Student: The target is a BTB domain-containing protein from the Meloidogyne incognita group: MMNSMGRKYEDNEDRLRILKKSFIKMFEKETLADFVIKIDDETINTHRCVLAQNSEVFKRMLGQNMIEAKIGEIKIVDCSIDCFRAMLEFFYSGEIEINTFEKLGEDLYAIADKYEVVTLKEVCEQYMAMSIKFFAISFV

The starting nanobody, numbered sequentially, is: QVQLQESGGGLVQAGGSLRLSCAASGSLGSFYLWTWYRQAPGKQREWVATMTRKGAKFYASSVEGRFTLSRDNAKNTVYLQMNSLKPEDTAVYYCNLYQSSVDYWGQGTQVTVSS

The two are predicted to dock like this:
Amino acid sequence: MMNSMGRKYEDNEDRLRILKKSFIKMFEKETLADFVIKIDDETINTHRCVLAQNSEVFKRMLGQNMIEAKIGEIKIVDCSIDCFRAMLEFFYSGEIEINTFEKLGEDLYAIADKYEVVTLKEVCEQYMAMSIKFFAISFV
Amino acid sequence: QVQLQESGGGLVQAGGSLRLSCAASGSLGSFYLWTWYRQAPGKQREWVATMTRKGAKFYASSVEGRFTLSRDNAKNTVYLQMNSLKPEDTAVYYCNLYQSSVDYWGQGTQVTVSS
């Protein structure tokens, strides 16, 4: 009985893993990339549909008749490349590595708030809540 | 309803500065974007800069480093500080506010940069 339920659960996890791997590969290989993010003389190739699906700010900006939307690039002036790349990777994978939270957590929260990325903001809040619990337990 | 009023345009020599203002009357919602556009005679309207409700700022490559957005939330006003102006910046500048799936437009303010 548990094995039957566990087997179905494992099949769903395998499907999720395959989907995540596919989206991560699309980002890593820049498959049909159609948009460029410029930060500090560096660039990241990405996808308009991924940006628009994950941020109401980018959804509006990319849906307008802006020149940057036509030429397929935008410059980011208020975020580090490491922080922006971490947010982009989250758009494809749905995950942020724990080491990334440790280094960039406050900056990730700030960019998620600025770009109105609700899902990343919630993930950052959950991480901060777990860190507070762990810290408080360690001091008791 | 929101009404927008631009001000601060004028005639300036190349290398000079101007500050444009856009004041909104009416209620601002929980999601909105302030945008400056410009249109020179005989040309299509061109995006210049956007500021989000949460303060993220984006600039067209032709103005980045020369133009700066700021705001006064108490006055519901956004500003565009334009430095190192070039004759190519000559246009009517329009303020746009996007909220609740509606675009609100000002009447525009003329900026003329002489060589």

Tutor: Every structure and binding outcome here is a computer prediction, not a measurement.

Student: F31G/K54H/A56L: keep or toss, binding-wise?

Tutor: Toss; predicted binding worsens sharply. In the starting binder, Phe31 touches target Glu56 and Glu116, Lys54 forms a salt bridge with target Asp113, and Ala56 meets target Lys114. The candidate has no reliable pose, so lost packing, lost charge and added bulk are all possible causes.

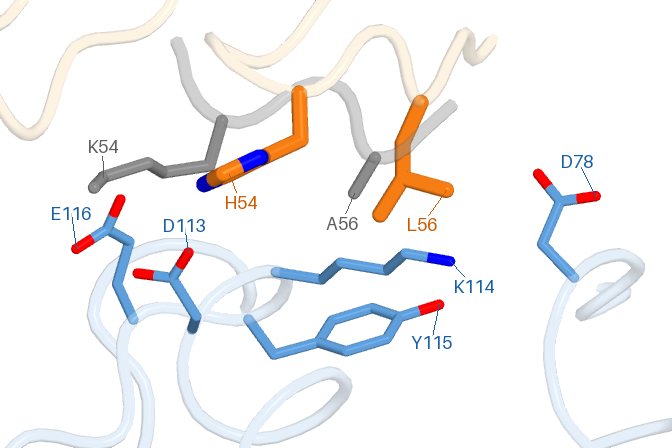
K54H/A56L near target Asp113 and Lys114, with old side chains gray, new ones orange and target residues blue. The close-ups each come from a single predicted structure, whose polar contacts are dashed; a bond that most other predictions lack is treated as absent in the text.

Student: If the binder carried K54R/S100D, would its binding get stronger?

Tutor: Yes, it is predicted to. In CDR2, Arg54 preserves the Asp113 salt bridge and trades contact with target Lys114 for Glu116. Its broad, positive tip may suit these acidic neighbors. Position 100 makes no lasting contact either way, though its effect isn't isolated. This becomes the parent sequence.

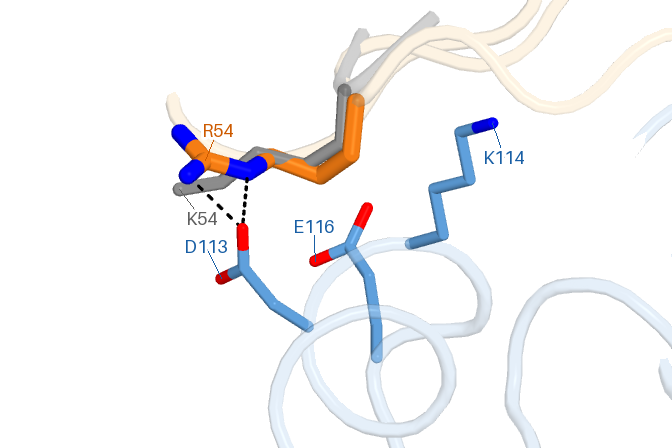
K54R beside target Asp113, Lys114 and Glu116.

Student: Verdict on G55K/Y98D?

Tutor: Strongly detrimental, by prediction. Binder Gly55 has no stable contact, while Tyr98 in CDR3 lies against target Arg60. Aspartate might seem a natural partner for arginine, but it sacrifices the ring, and no dependable pose emerges.

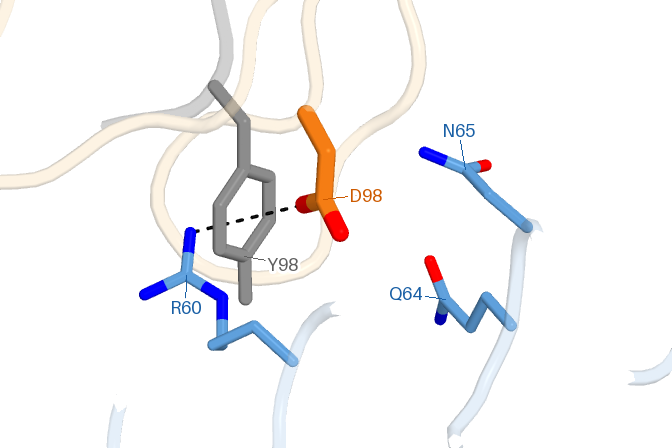
Y98D near target Arg60, Gln64 and Asn65.

Student: Estimate whether T50M/R53Y/Y59F improves, impairs or maintains binding.

Tutor: Likely impairs it greatly. In the parent's CDR2, Thr50 touches target Met61, Arg53 pairs with target Glu116, and Tyr59 has no persistent partner. Removing that salt bridge could hurt, but the candidate's placement is too uncertain to tell.

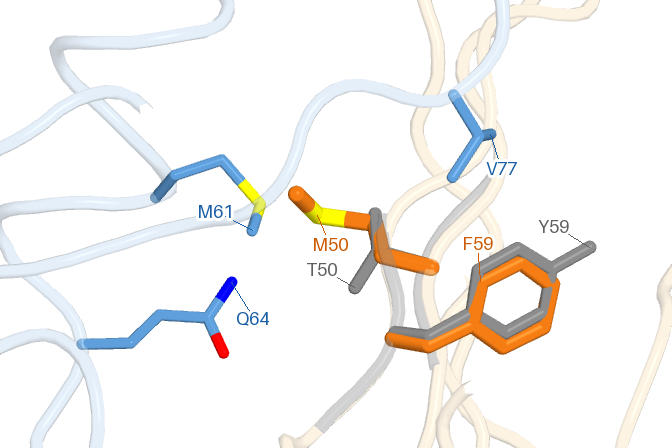
T50M/Y59F overlaid on the parent's pose, near target Met61, Gln64 and Val77.

Student: Keep or toss S30H/L33W?

Tutor: Toss; modelled binding is much worse. In CDR1, Ser30 grazes target Glu116 and Leu33 rests on target Arg60. Tryptophan can stack with arginine but may be too large here; there is no trustworthy pose to check.

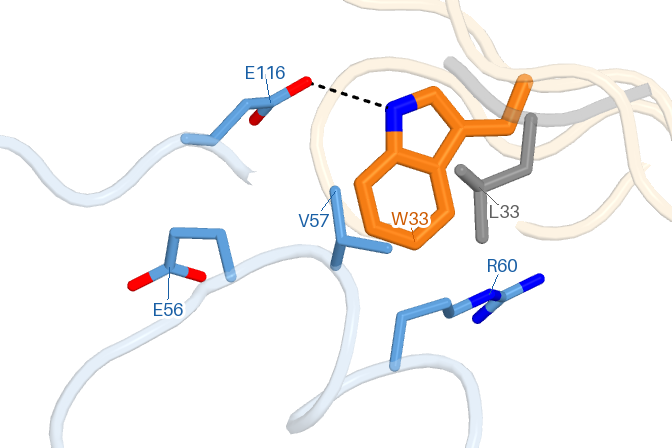
L33W near target Glu56, Val57 and Arg60.

Student: Would S30Y/F58Y/Y98F strengthen binding?

Tutor: No, it is predicted to weaken considerably, with no settled pose. Binder Phe58 sits among target Val57, Met61, Ile74 and Tyr115, a largely hydrophobic patch where a hydroxyl may be unwelcome. The added ring at 30 or the hydroxyl removed from Tyr98 could also matter.

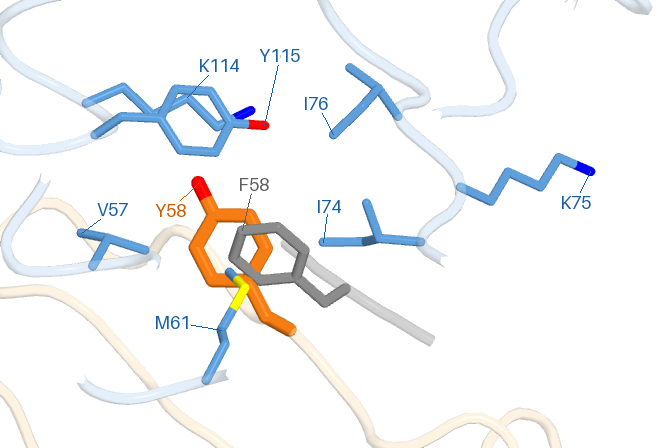
F58Y among target Val57, Met61, Ile74 and Tyr115.

Student: What is the verdict on T35I/Y59N?

Tutor: Very detrimental in the prediction, and the binder cannot be placed reliably. Its Thr35 only brushes target Gln64 and its Tyr59 has no stable partner, so the contacts don't explain this.

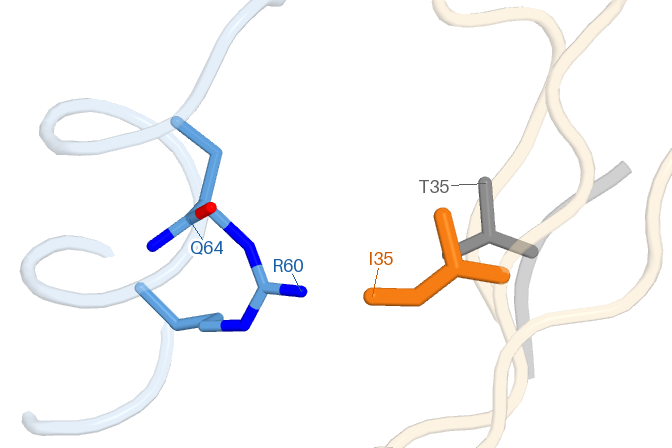
T35I near target Arg60 and Gln64.

Student: Does S30G/T50R/Y59W improve, impair or maintain binding?

Tutor: Likely impairs it severely, leaving no credible pose. The parent's Ser30 and Tyr59 make little contact, but Thr50 meets target Met61. Arginine, like methionine earlier, may be too long there, though neither is tested alone.

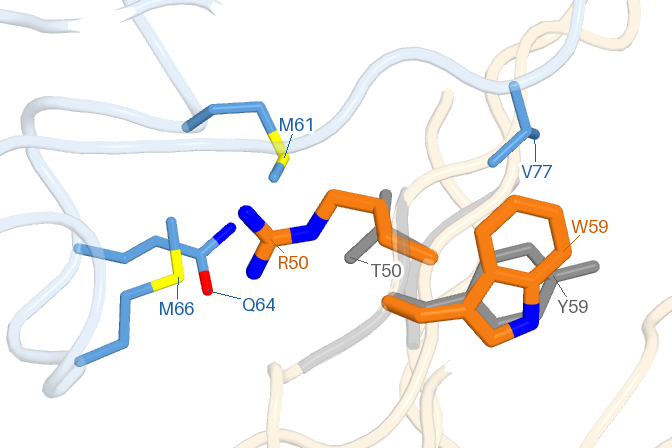
T50R/Y59W overlaid on the parent's pose, near target Met61, Gln64 and Val77.

Student: S30T/F58Y: keep or toss?

Tutor: Toss; expected binding falls steeply, again without a dependable pose. Threonine is a mild change at the binder's peripheral position 30, which casts suspicion on Tyr58's hydroxyl in the hydrophobic patch. Still, both F58Y candidates also alter Ser30.

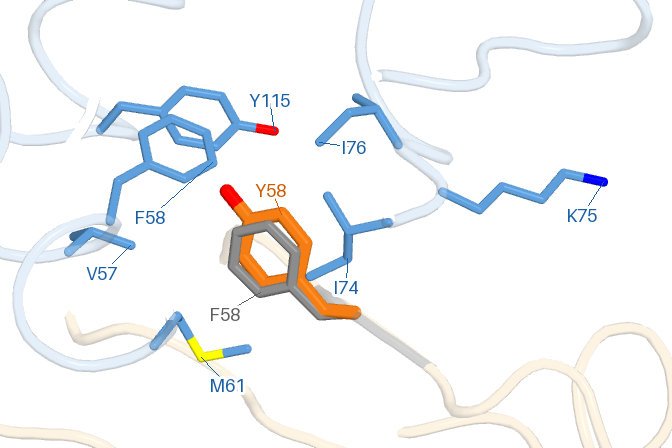
F58Y overlaid on the parent's pose, among target Val57, Met61, Ile74 and Tyr115.

Student: With L33E/K57L, would binding get stronger?

Tutor: Yes, much stronger in the prediction. Binder Glu33 retains leucine's packing against target Arg60 and adds a salt bridge to it. Where Lys57 only skimmed target Val77, Leu57 forms a backbone hydrogen bond with target Asp78. Charge pairing and a better-seated CDR2 could each contribute. Both substitutions enter the parent sequence.

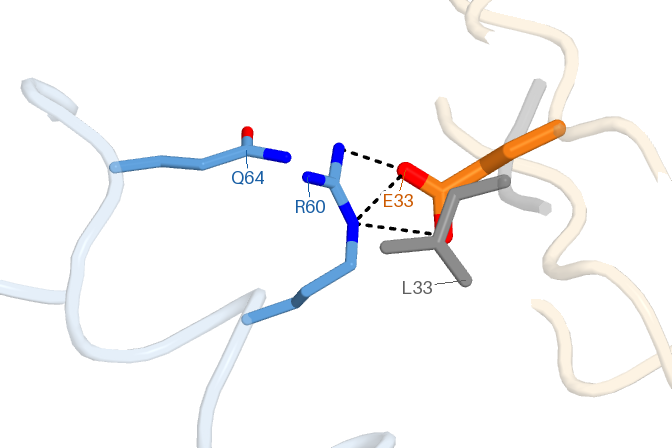
L33E beside target Arg60 and Gln64.

Student: Your verdict on T52Y/A56L?

Tutor: Heavily detrimental, as modelled. Binder Tyr52 still meets target Val57, while Leu56 keeps target Tyr115 but trades Lys114 for Val57. Binder Phe31 gains target Arg60, yet Trp47 and Thr50 lose target Met61, and Arg54 loses Lys114. The added bulk may wedge the surfaces apart.

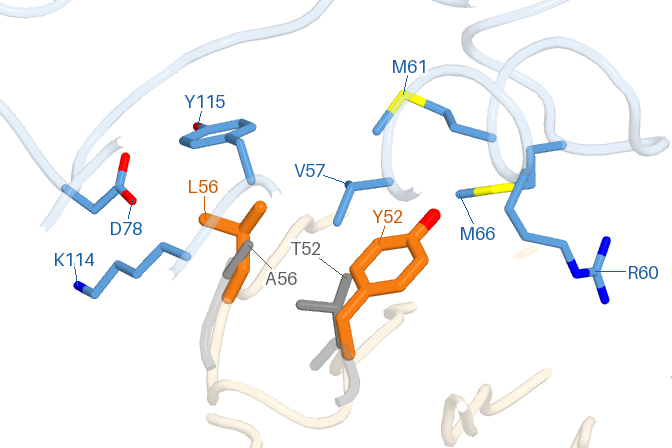
T52Y/A56L near target Val57, Lys114 and Tyr115.

Student: What would you estimate for F31L/R53S/F58I?

Tutor: It likely impairs binding. Binder position 31 is out of contact before and after, and Ser53 gives up the salt bridge to target Glu116. Ile58 exchanges target Val57 and Phe58 for Ile76, and the pose moves, carrying binder Trp47 toward target Ile71 and Ile74. The missing salt bridge may outweigh any gain.

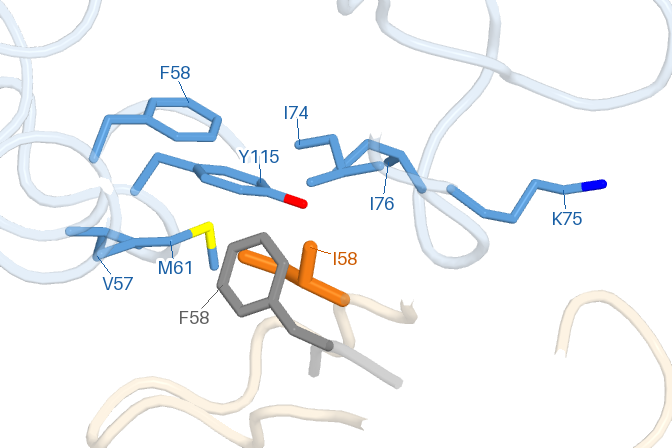
F58I among target Met61, Ile74, Ile76 and Tyr115.

Student: Keep or toss R53S/S101G?

Tutor: Toss; predicted binding drops a long way. Binder Ser53 again merely brushes target Glu116, and Ser61 loses its backbone hydrogen bond to target Glu68. Position 101 has no lasting contact in either form. Both R53S candidates fare worse, suggesting the salt bridge matters.

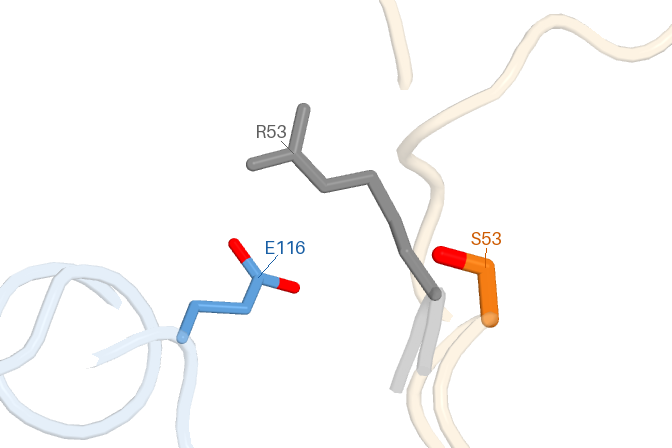
R53S beside target Glu116.

Student: If the binder carried F31L/T52A/F58I, would it bind more strongly?

Tutor: Yes, according to the prediction. Binder Leu31 stays out of contact, Ala52 touches target Val57 as threonine did, and Ile58 nestles against target Met61, Ile74, Ile76 and Tyr115. The pose shifts: Trp47 leaves target Met66 and Glu68, and Thr50 leaves Met61, while framework Tyr37, Gln44 and Arg45 reach the target's Glu68–Ala69 loop. Compared with the earlier F31L/F58I candidate, retaining Arg53, shrinking position 52 or both account for the difference. This is the new parent sequence.

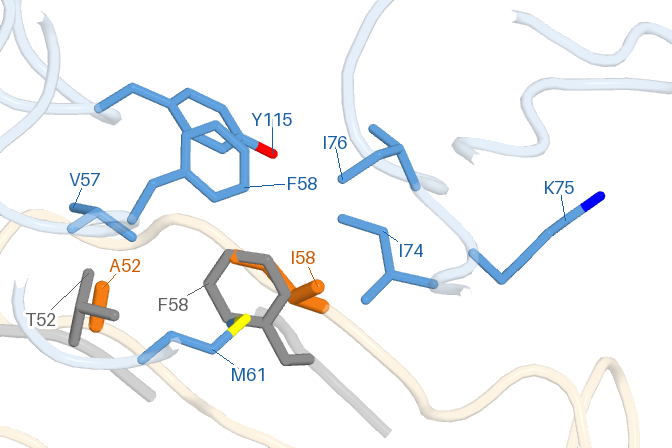
T52A/F58I near target Val57, Met61, Ile74 and Ile76.

Student: Verdict on R54Y/A56M/L57Y?

Tutor: Predicted to be highly detrimental, with no reliable pose. In the parent, Arg54 pairs with target Asp113, Ala56 fits against target Lys114 and Tyr115, and Leu57 touches target Val77. Losing the charge while enlarging two neighbors may disrupt this closely fitted loop.

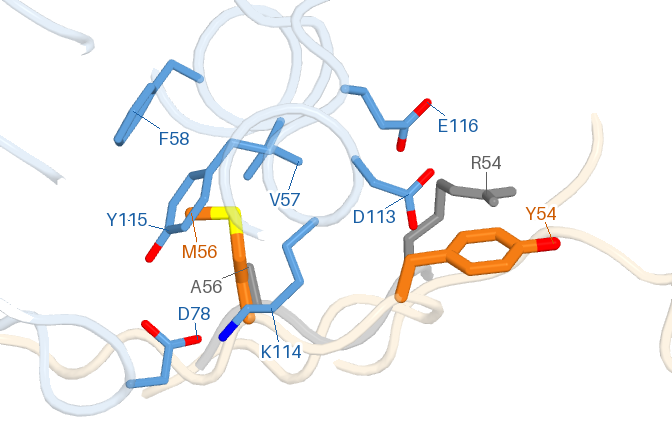
R54Y/A56M overlaid on the parent's pose, near target Asp113, Lys114 and Tyr115.

Student: Estimate the effect of G55D/Y98Q.

Tutor: It likely impairs binding greatly. Binder Gly55 lightly touches target Asp78 and Lys114, whereas Asp55 holds no contact. Gln98 swaps packing on target Arg60 for a hydrogen bond to target Gln64's backbone, apparently a poor trade. Binder Arg53 and Arg54 also lose packing on Glu116, and Gln44 on Ala69.

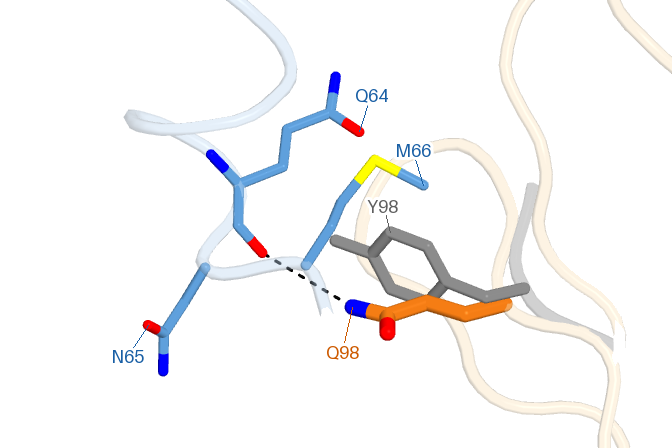
Y98Q near target Gln64, Asn65 and Met66, with the parent overlaid on the new pose.

Student: A52I/A56F: keep or toss?

Tutor: Toss; computed binding is far worse, and the pose is unresolved. The binder's Ala52 faces target Val57, and Ala56 faces Lys114 and Tyr115. Larger hydrophobic side chains probably lack room, consistent with T52Y/A56L.

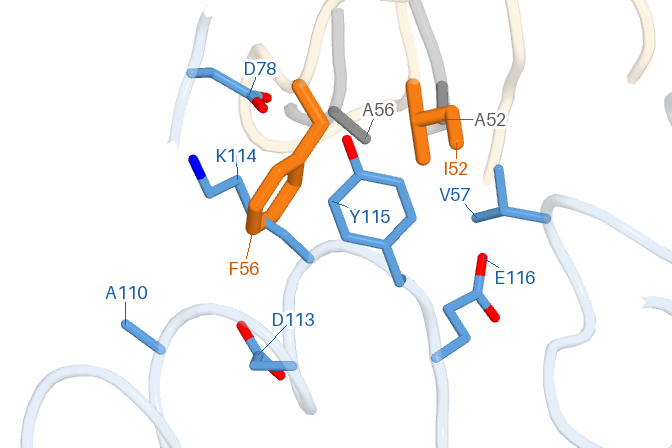
A52I/A56F overlaid on the parent's pose, near target Val57, Lys114 and Tyr115.

Student: Would A52R/G55Y/I58F make binding stronger?

Tutor: No, it is expected to weaken markedly, with no convincing pose. Binder Phe58 is tolerated in earlier parents, so crowding by Arg52 near target Val57, or Tyr55 near Asp78 and Lys114, seems the likelier cause.

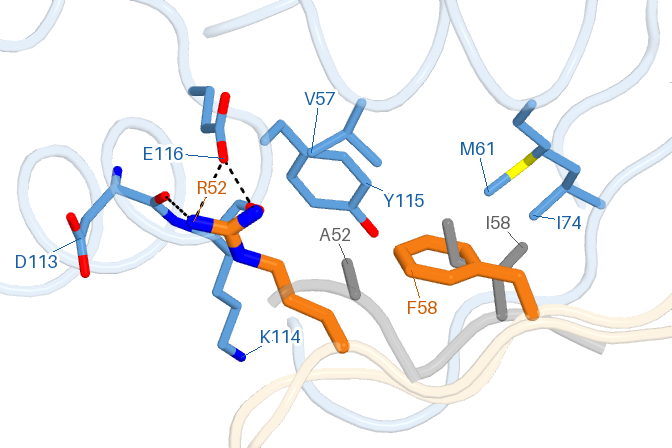
A52R/I58F near target Val57, Met61, Ile74 and Tyr115.

Student: Which sequence comes out best?

Tutor: The one carrying F31L/L33E/T52A/K54R/K57L/F58I/S100D, with a confidently modelled interface and far better predicted binding than the start: QVQLQESGGGLVQAGGSLRLSCAASGSLGSLYEWTWYRQAPGKQREWVATMARRGALIYASSVEGRFTLSRDNAKNTVYLQMNSLKPEDTAVYYCNLYQDSVDYWGQGTQVTVSS

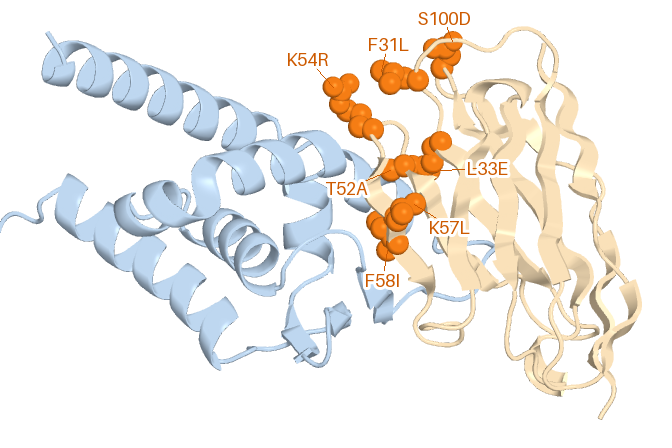
The final complex, with the target pale blue, the binder pale orange and side chains differing from the start as orange spheres.

Student: What does this target want from a binder?

Tutor: The predictions favor matched charges around a snug hydrophobic center. Binder Arg53 and Arg54 pair with target Glu116 and Asp113, while binder Glu33, Asp103 and Tyr98 surround target Arg60. Position 58 suits a nonpolar side chain, here isoleucine, which joins Trp47 against target Met61 and Ile74. The backbones of binder Leu57 and Tyr59 bond to target Asp78 and Lys75, and framework Arg45 and Glu64 add salt bridges to target Glu68 and Lys75.

They also favor keeping binder positions 50, 52, 55 and 56 small, and disfavor tyrosine at 58, replacing Tyr98 or removing the positive charge at 53 or 54. Since every candidate combines substitutions, these preferences remain inferences.